Substitutions in an antibody Fv against a DUF2726 protein

Target, a DUF2726 domain-containing protein from Pseudomonadota: MDFNYRAKRIMTSNEVEFFQRLRRANPGGYVFPQVAFSALLEPSSRNKWAAFKHISQKRVDYAIYNNRLELLCIVELDDRTHHPKKDAVRDAAFASAGIVTLRWQASNKPDETQIRTQLEQFKVI

Starting Fv: VH: EVQLQQSGPELVKPGASVKMSCKASGYVDNHRLSHWVKQKPGQGLEWIGYINTRSGKTKYNEKFKGKATLTSDKSSSTAYMELSSLASEDSAVYYCARGPAKFLFFYWGQGTLVTVSA VL: NIMMTQSPSSLAVSAGEKVTMSCKSSQSLQFPNSLDNGLAWYQQKPGQSPKLLIYWASTRFSGVPDRFTGSGSGTDFTLTISSVQAEDLAVYYCHQYYSGATFGGGTKLEIK

Binder residues carry H: (heavy) or L: (light), numbered sequentially along each chain; target residues have no prefix. The site comprised a nonpolar patch (A95, G98, V100, L102), a helix bearing Q114, Q118, Q121 and F122, the C-terminal tail, and a loop carrying R68 and E70. All structures and binding effects were computed, and none was checked by experiment. Each mutant was compared with the parent, the best design up to that point.

1. Under P to D at position L:32 and Y to G at position L:55, predicted affinity fell sharply. L:P32 had rested against Q114 and L:Y55 against V100, but the mutant could not be placed reliably. Stripping an aromatic ring from the nonpolar patch may have hurt, although either substitution could have been responsible.

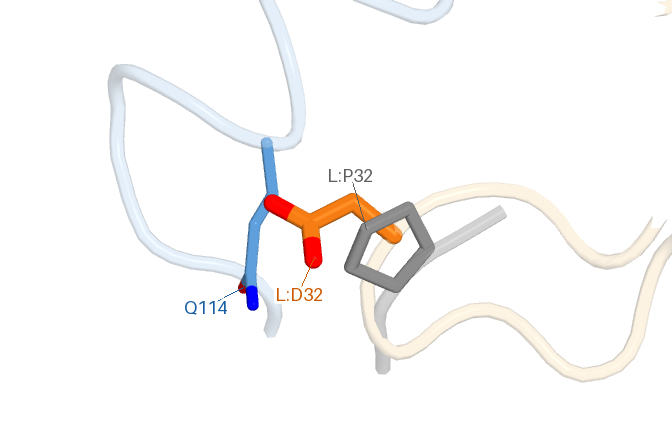
P to D at position L:32 near Q114, overlaid on the parent's pose, with the old side chain gray, the new one orange and target residues blue. Only one of the repeated predictions is pictured each time, with dashes for its possible hydrogen bonds; only those that persist from model to model count as bonds in the text.

2. F to Y at position L:61 left the modeled binder about as sticky toward the target as before. Both rings lay against A95, suggesting that the added hydroxyl was tolerated but offered little. The parent was retained.

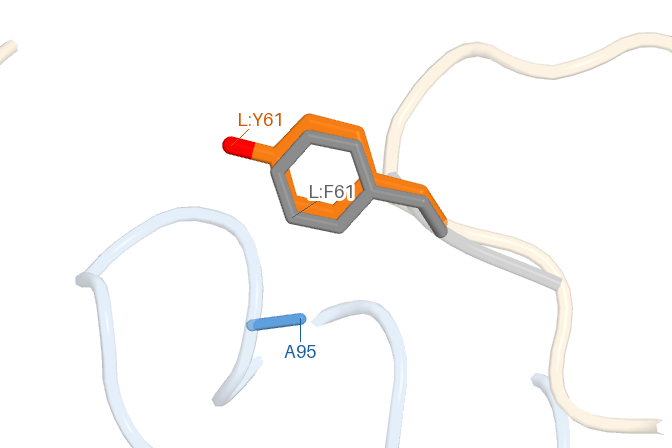
F to Y at position L:61, beside A95.

3. For R to K at position H:54 with S to R at position L:62, the direction of predicted binding was downward. H:R54 had touched the like-charged R68, and L:S62 had touched S96. Arginine may have been too bulky beside S96, but without a dependable pose the cause remained open.

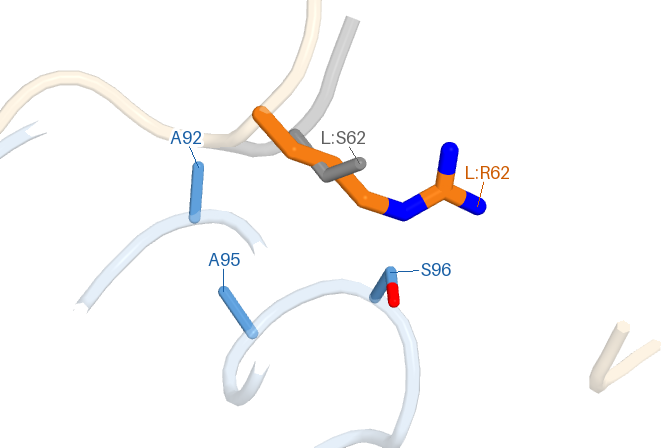
S to R at position L:62, with A92, A95 and S96.

4. The outcome of D to N at position L:36 was a predicted gain in binding. The aspartate had hydrogen-bonded to Q118, whereas asparagine only grazed L102, R103 and Q118. Nearby, L:N33 gained a hydrogen bond to the K109 backbone. A neutral amide may have cost less than a carboxylate to withdraw from water. This mutant became the parent.

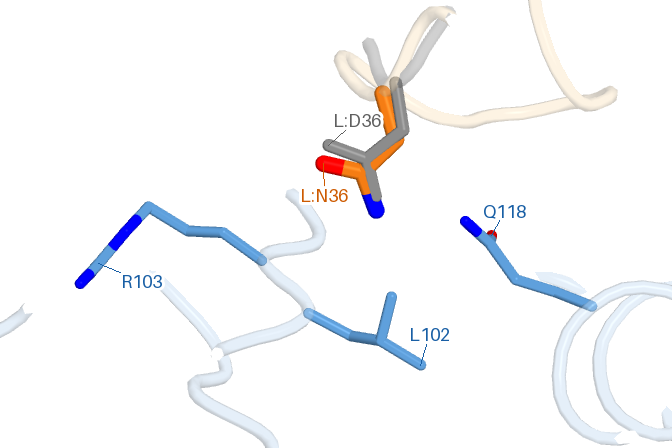
D to N at position L:36, with L102, R103 and Q118.

5. Under N to R at position H:52 and K to P at position H:102, computed affinity dropped steeply, and no credible pose emerged. H:N52 had only brushed the tail, but H:K102 had lain against Q121 and hydrogen-bonded to the E120 and Q121 backbones. Proline, rigid and lacking an amide hydrogen, could have disrupted that pairing, though the arginine may also have contributed.

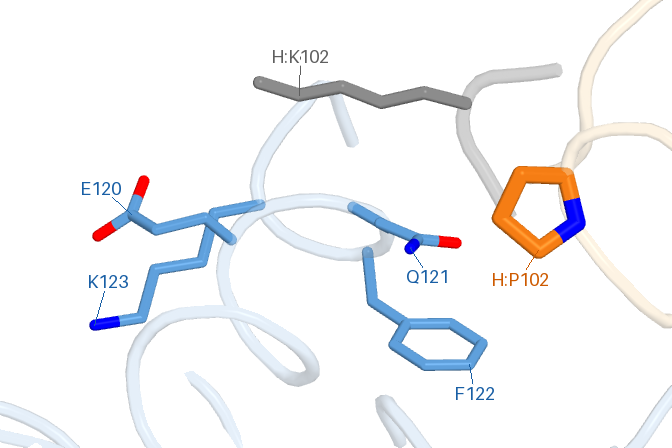
K to P at position H:102, with E120 through K123.

6. A to L at position H:101 with F to Y at position L:61 rendered the modeled binder stickier. Leucine kept alanine's partners, Q121 and F122, and tyrosine stayed on A95. Since the tyrosine had been neutral in mutant 2, fuller packing by leucine seemed plausible, but leucine was not tested alone. Both substitutions were carried forward.

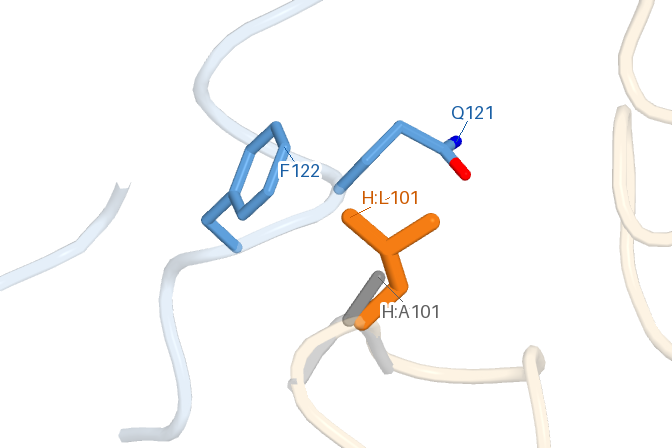
A to L at position H:101, beside Q121 and F122.

7. For F to M at position H:106, predicted binding went down. The ring had spanned A95, G98 and V100, while methionine reached only G98. A broad, flat side chain apparently covered this patch better than a flexible one, and a new hydrogen bond from L:N36 to Q118 did not compensate.

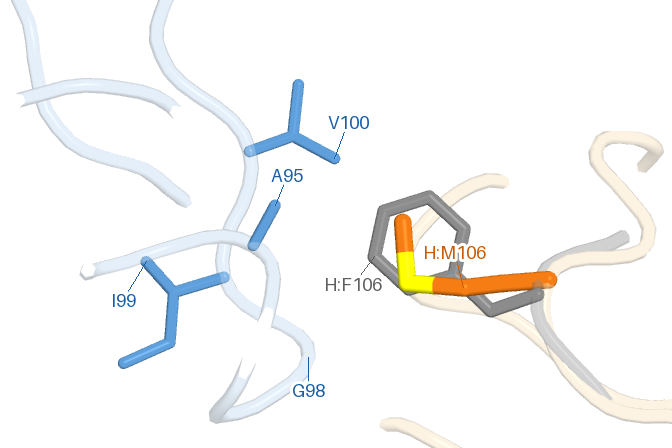
F to M at position H:106, with A95, G98, I99 and V100.

8. The outcome of Y to K at position L:61 was a large loss of predicted binding. Tyrosine had covered A95, but lysine found no lasting partner. Both aromatic residues had served here, so the methyl group of A95 probably suited a ring better than a mobile, charged chain.

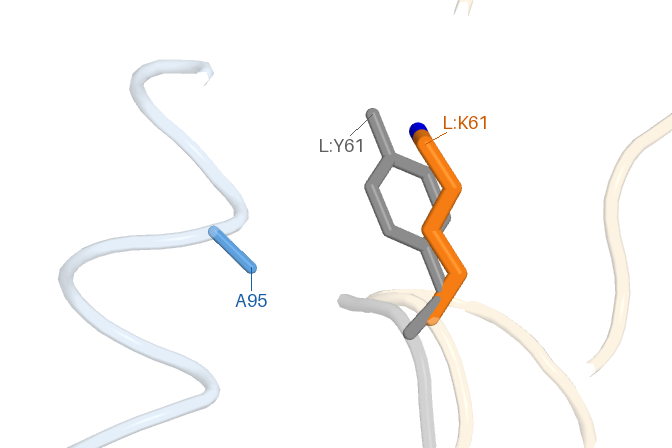
Y to K at position L:61, beside A95.

9. Under N to K at position H:52 and L to A at position H:101, predicted affinity hardly moved, and the parent stayed. Lysine kept the hydrogen bond to the I125 backbone but not to V124; alanine kept F122 but lost Q121. L:W56 gained contact with F122, while H:D29 and H:R32 lost contacts with E70. These shifts did not explain the tie, which left leucine's own contribution uncertain.

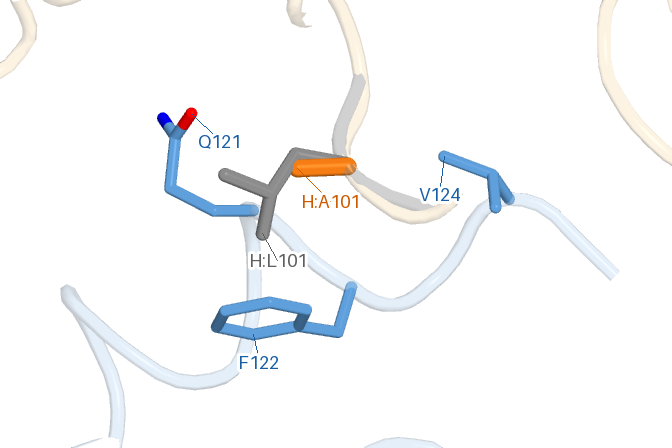
L to A at position H:101, with Q121, F122 and V124.

10. N to G at position L:33 made the binder stickier in the prediction. Asparagine had touched N108, P110 and Q114, with hydrogen bonds to Q114 and the K109 backbone. Glycine merely skimmed W104, P110 and Q114, and L:P32 also left Q114. The contacts did not account for the gain; perhaps glycine relieved strain in the loop. This mutant became the parent.

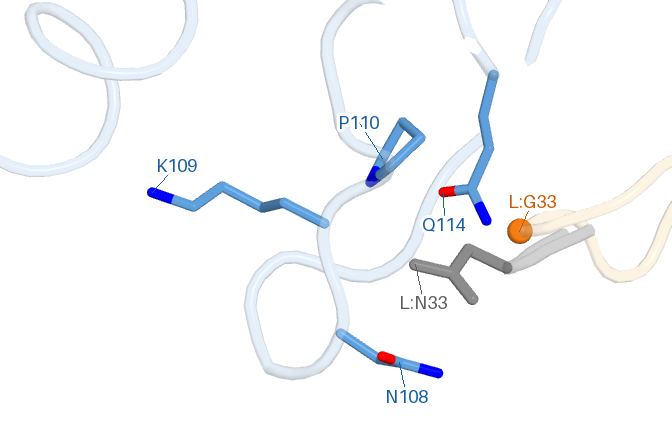
N to G at position L:33, with N108, K109, P110 and Q114.

11. For N to D at position H:30, computed binding showed no clear direction. The hydrogen bond to the F122 backbone disappeared, as did H:H31 packing against G98 and the salt bridge from H:R32 to E70. These contacts seemed to contribute little overall. The substitution was not kept.

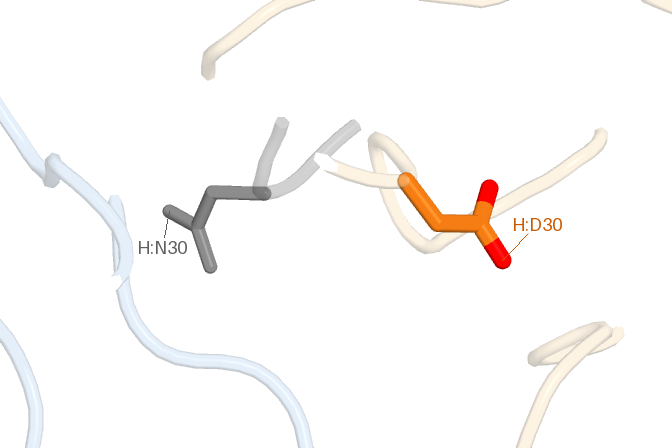
N to D at position H:30, with the parent overlaid on the new pose and no target residue near enough to draw.

12. The outcome of D to L at position H:29 was no real change in predicted binding. Aspartate had hydrogen-bonded to the L71 backbone while sitting against the like-charged E70; leucine held no stable contact. Losing a bond and a repulsion together may have roughly balanced out. The parent remained.

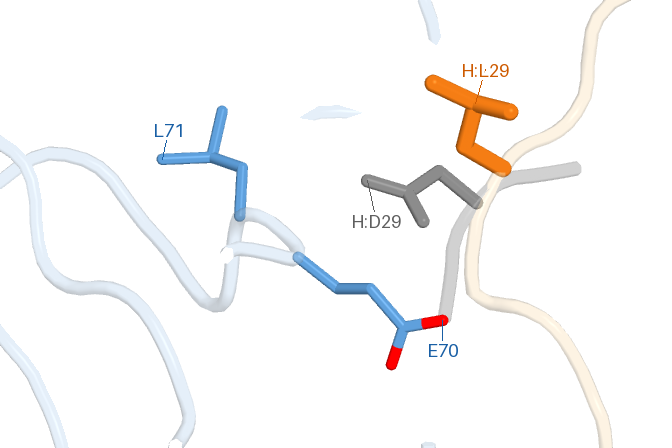
D to L at position H:29, with E70 and L71.

13. Under P to M at position H:100 and F to S at position H:106, predicted affinity moved far downward. Methionine reached A95 and G98 as well as proline's partner V100, but serine lost the ring's hold on those residues, and L:Y55 left V100. In line with mutant 7, methionine seemed a poor replacement for aromatic coverage, although the substitutions were not separated.

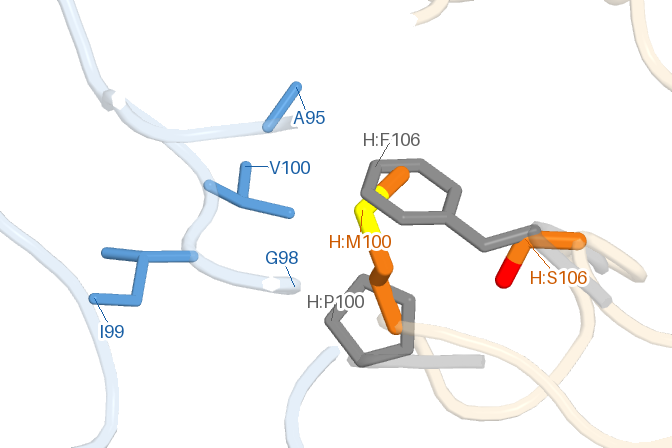
P to M at position H:100 and F to S at position H:106, with A95, G98, I99 and V100.

14. L to F at position H:101 with Y to K at position L:61 rendered the modeled binder much less sticky, with no trustworthy pose. The old residues had contacted Q121 and F122, and A95, respectively. The lysine alone had been very damaging in mutant 8 and probably sufficed here, so phenylalanine could not be judged.

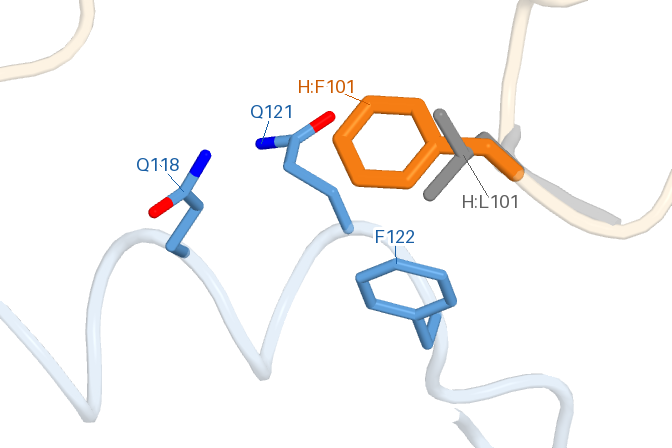
L to F at position H:101, with Q118, Q121 and F122.

15. For N to T at position H:30, predicted binding stayed about level. Threonine traded the hydrogen bond to the F122 backbone for contact with E70, again suggesting that this bond was dispensable. The parent was retained.

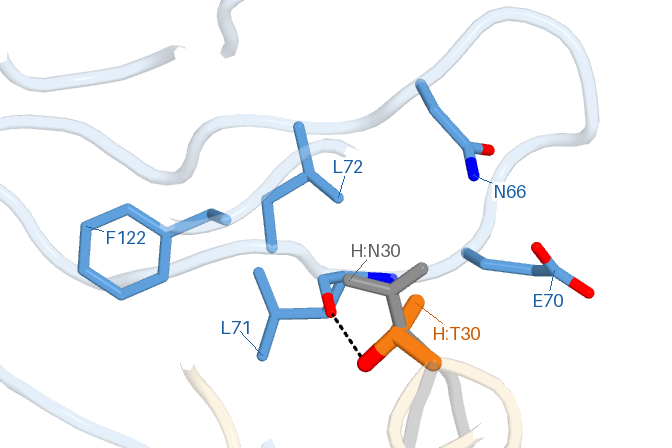
N to T at position H:30, with E70, L71 and F122 among the surrounding residues.

16. The outcome of Y to H at position H:107 with W to N at position L:56 was a large predicted loss of binding. H:Y107 had only skirted A95, A97 and G98, whereas L:W56 had covered V100 and L102 and hydrogen-bonded to the T101 backbone. Neither replacement kept a persistent contact. Losing the indole seemed the likelier cause, but it was not isolated.

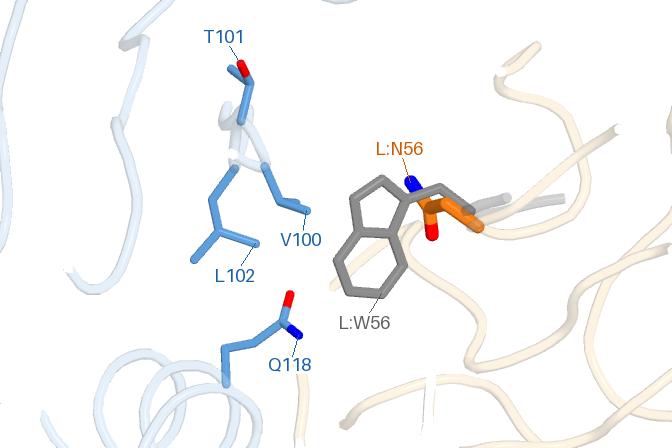
W to N at position L:56, with V100, T101, L102 and Q118.

Mutant 10 was the best design overall, with a confidently modeled interface and far better predicted binding than the start. It carried A to L at position H:101, N to G at position L:33, D to N at position L:36 and F to Y at position L:61.

Final Fv: VH: EVQLQQSGPELVKPGASVKMSCKASGYVDNHRLSHWVKQKPGQGLEWIGYINTRSGKTKYNEKFKGKATLTSDKSSSTAYMELSSLASEDSAVYYCARGPLKFLFFYWGQGTLVTVSA VL: NIMMTQSPSSLAVSAGEKVTMSCKSSQSLQFPGSLNNGLAWYQQKPGQSPKLLIYWASTRYSGVPDRFTGSGSGTDFTLTISSVQAEDLAVYYCHQYYSGATFGGGTKLEIK

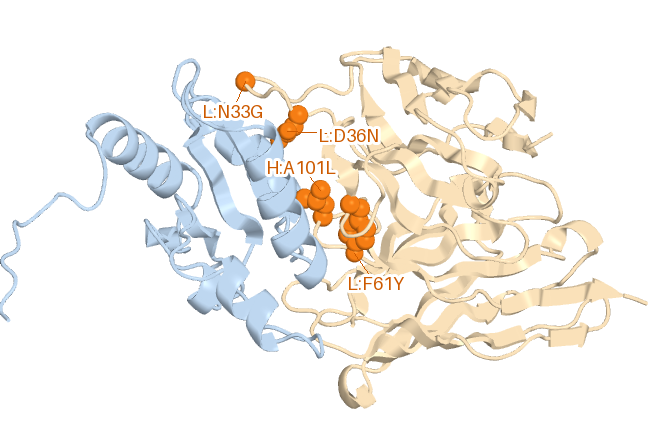
The final complex, with the target pale blue, the binder pale orange and substituted side chains as orange spheres.

The predictions favored aromatic coverage of the nonpolar patch, most clearly phenylalanine at H:106 and phenylalanine or tyrosine at L:61. Paired substitutions gave weaker support for keeping L:Y55 and L:W56 over V100, leucine at H:101 against Q121 and F122, and the backbone pairing of H:K102 with Q121. In the first light-chain loop, a neutral amide at L:36 and glycine at L:33 were preferred, even though each gave up hydrogen bonding. H:29 and H:30 tolerated the substitutions tried. Above all, the predictions argued against replacing the rings on the patch with small, flexible or charged side chains.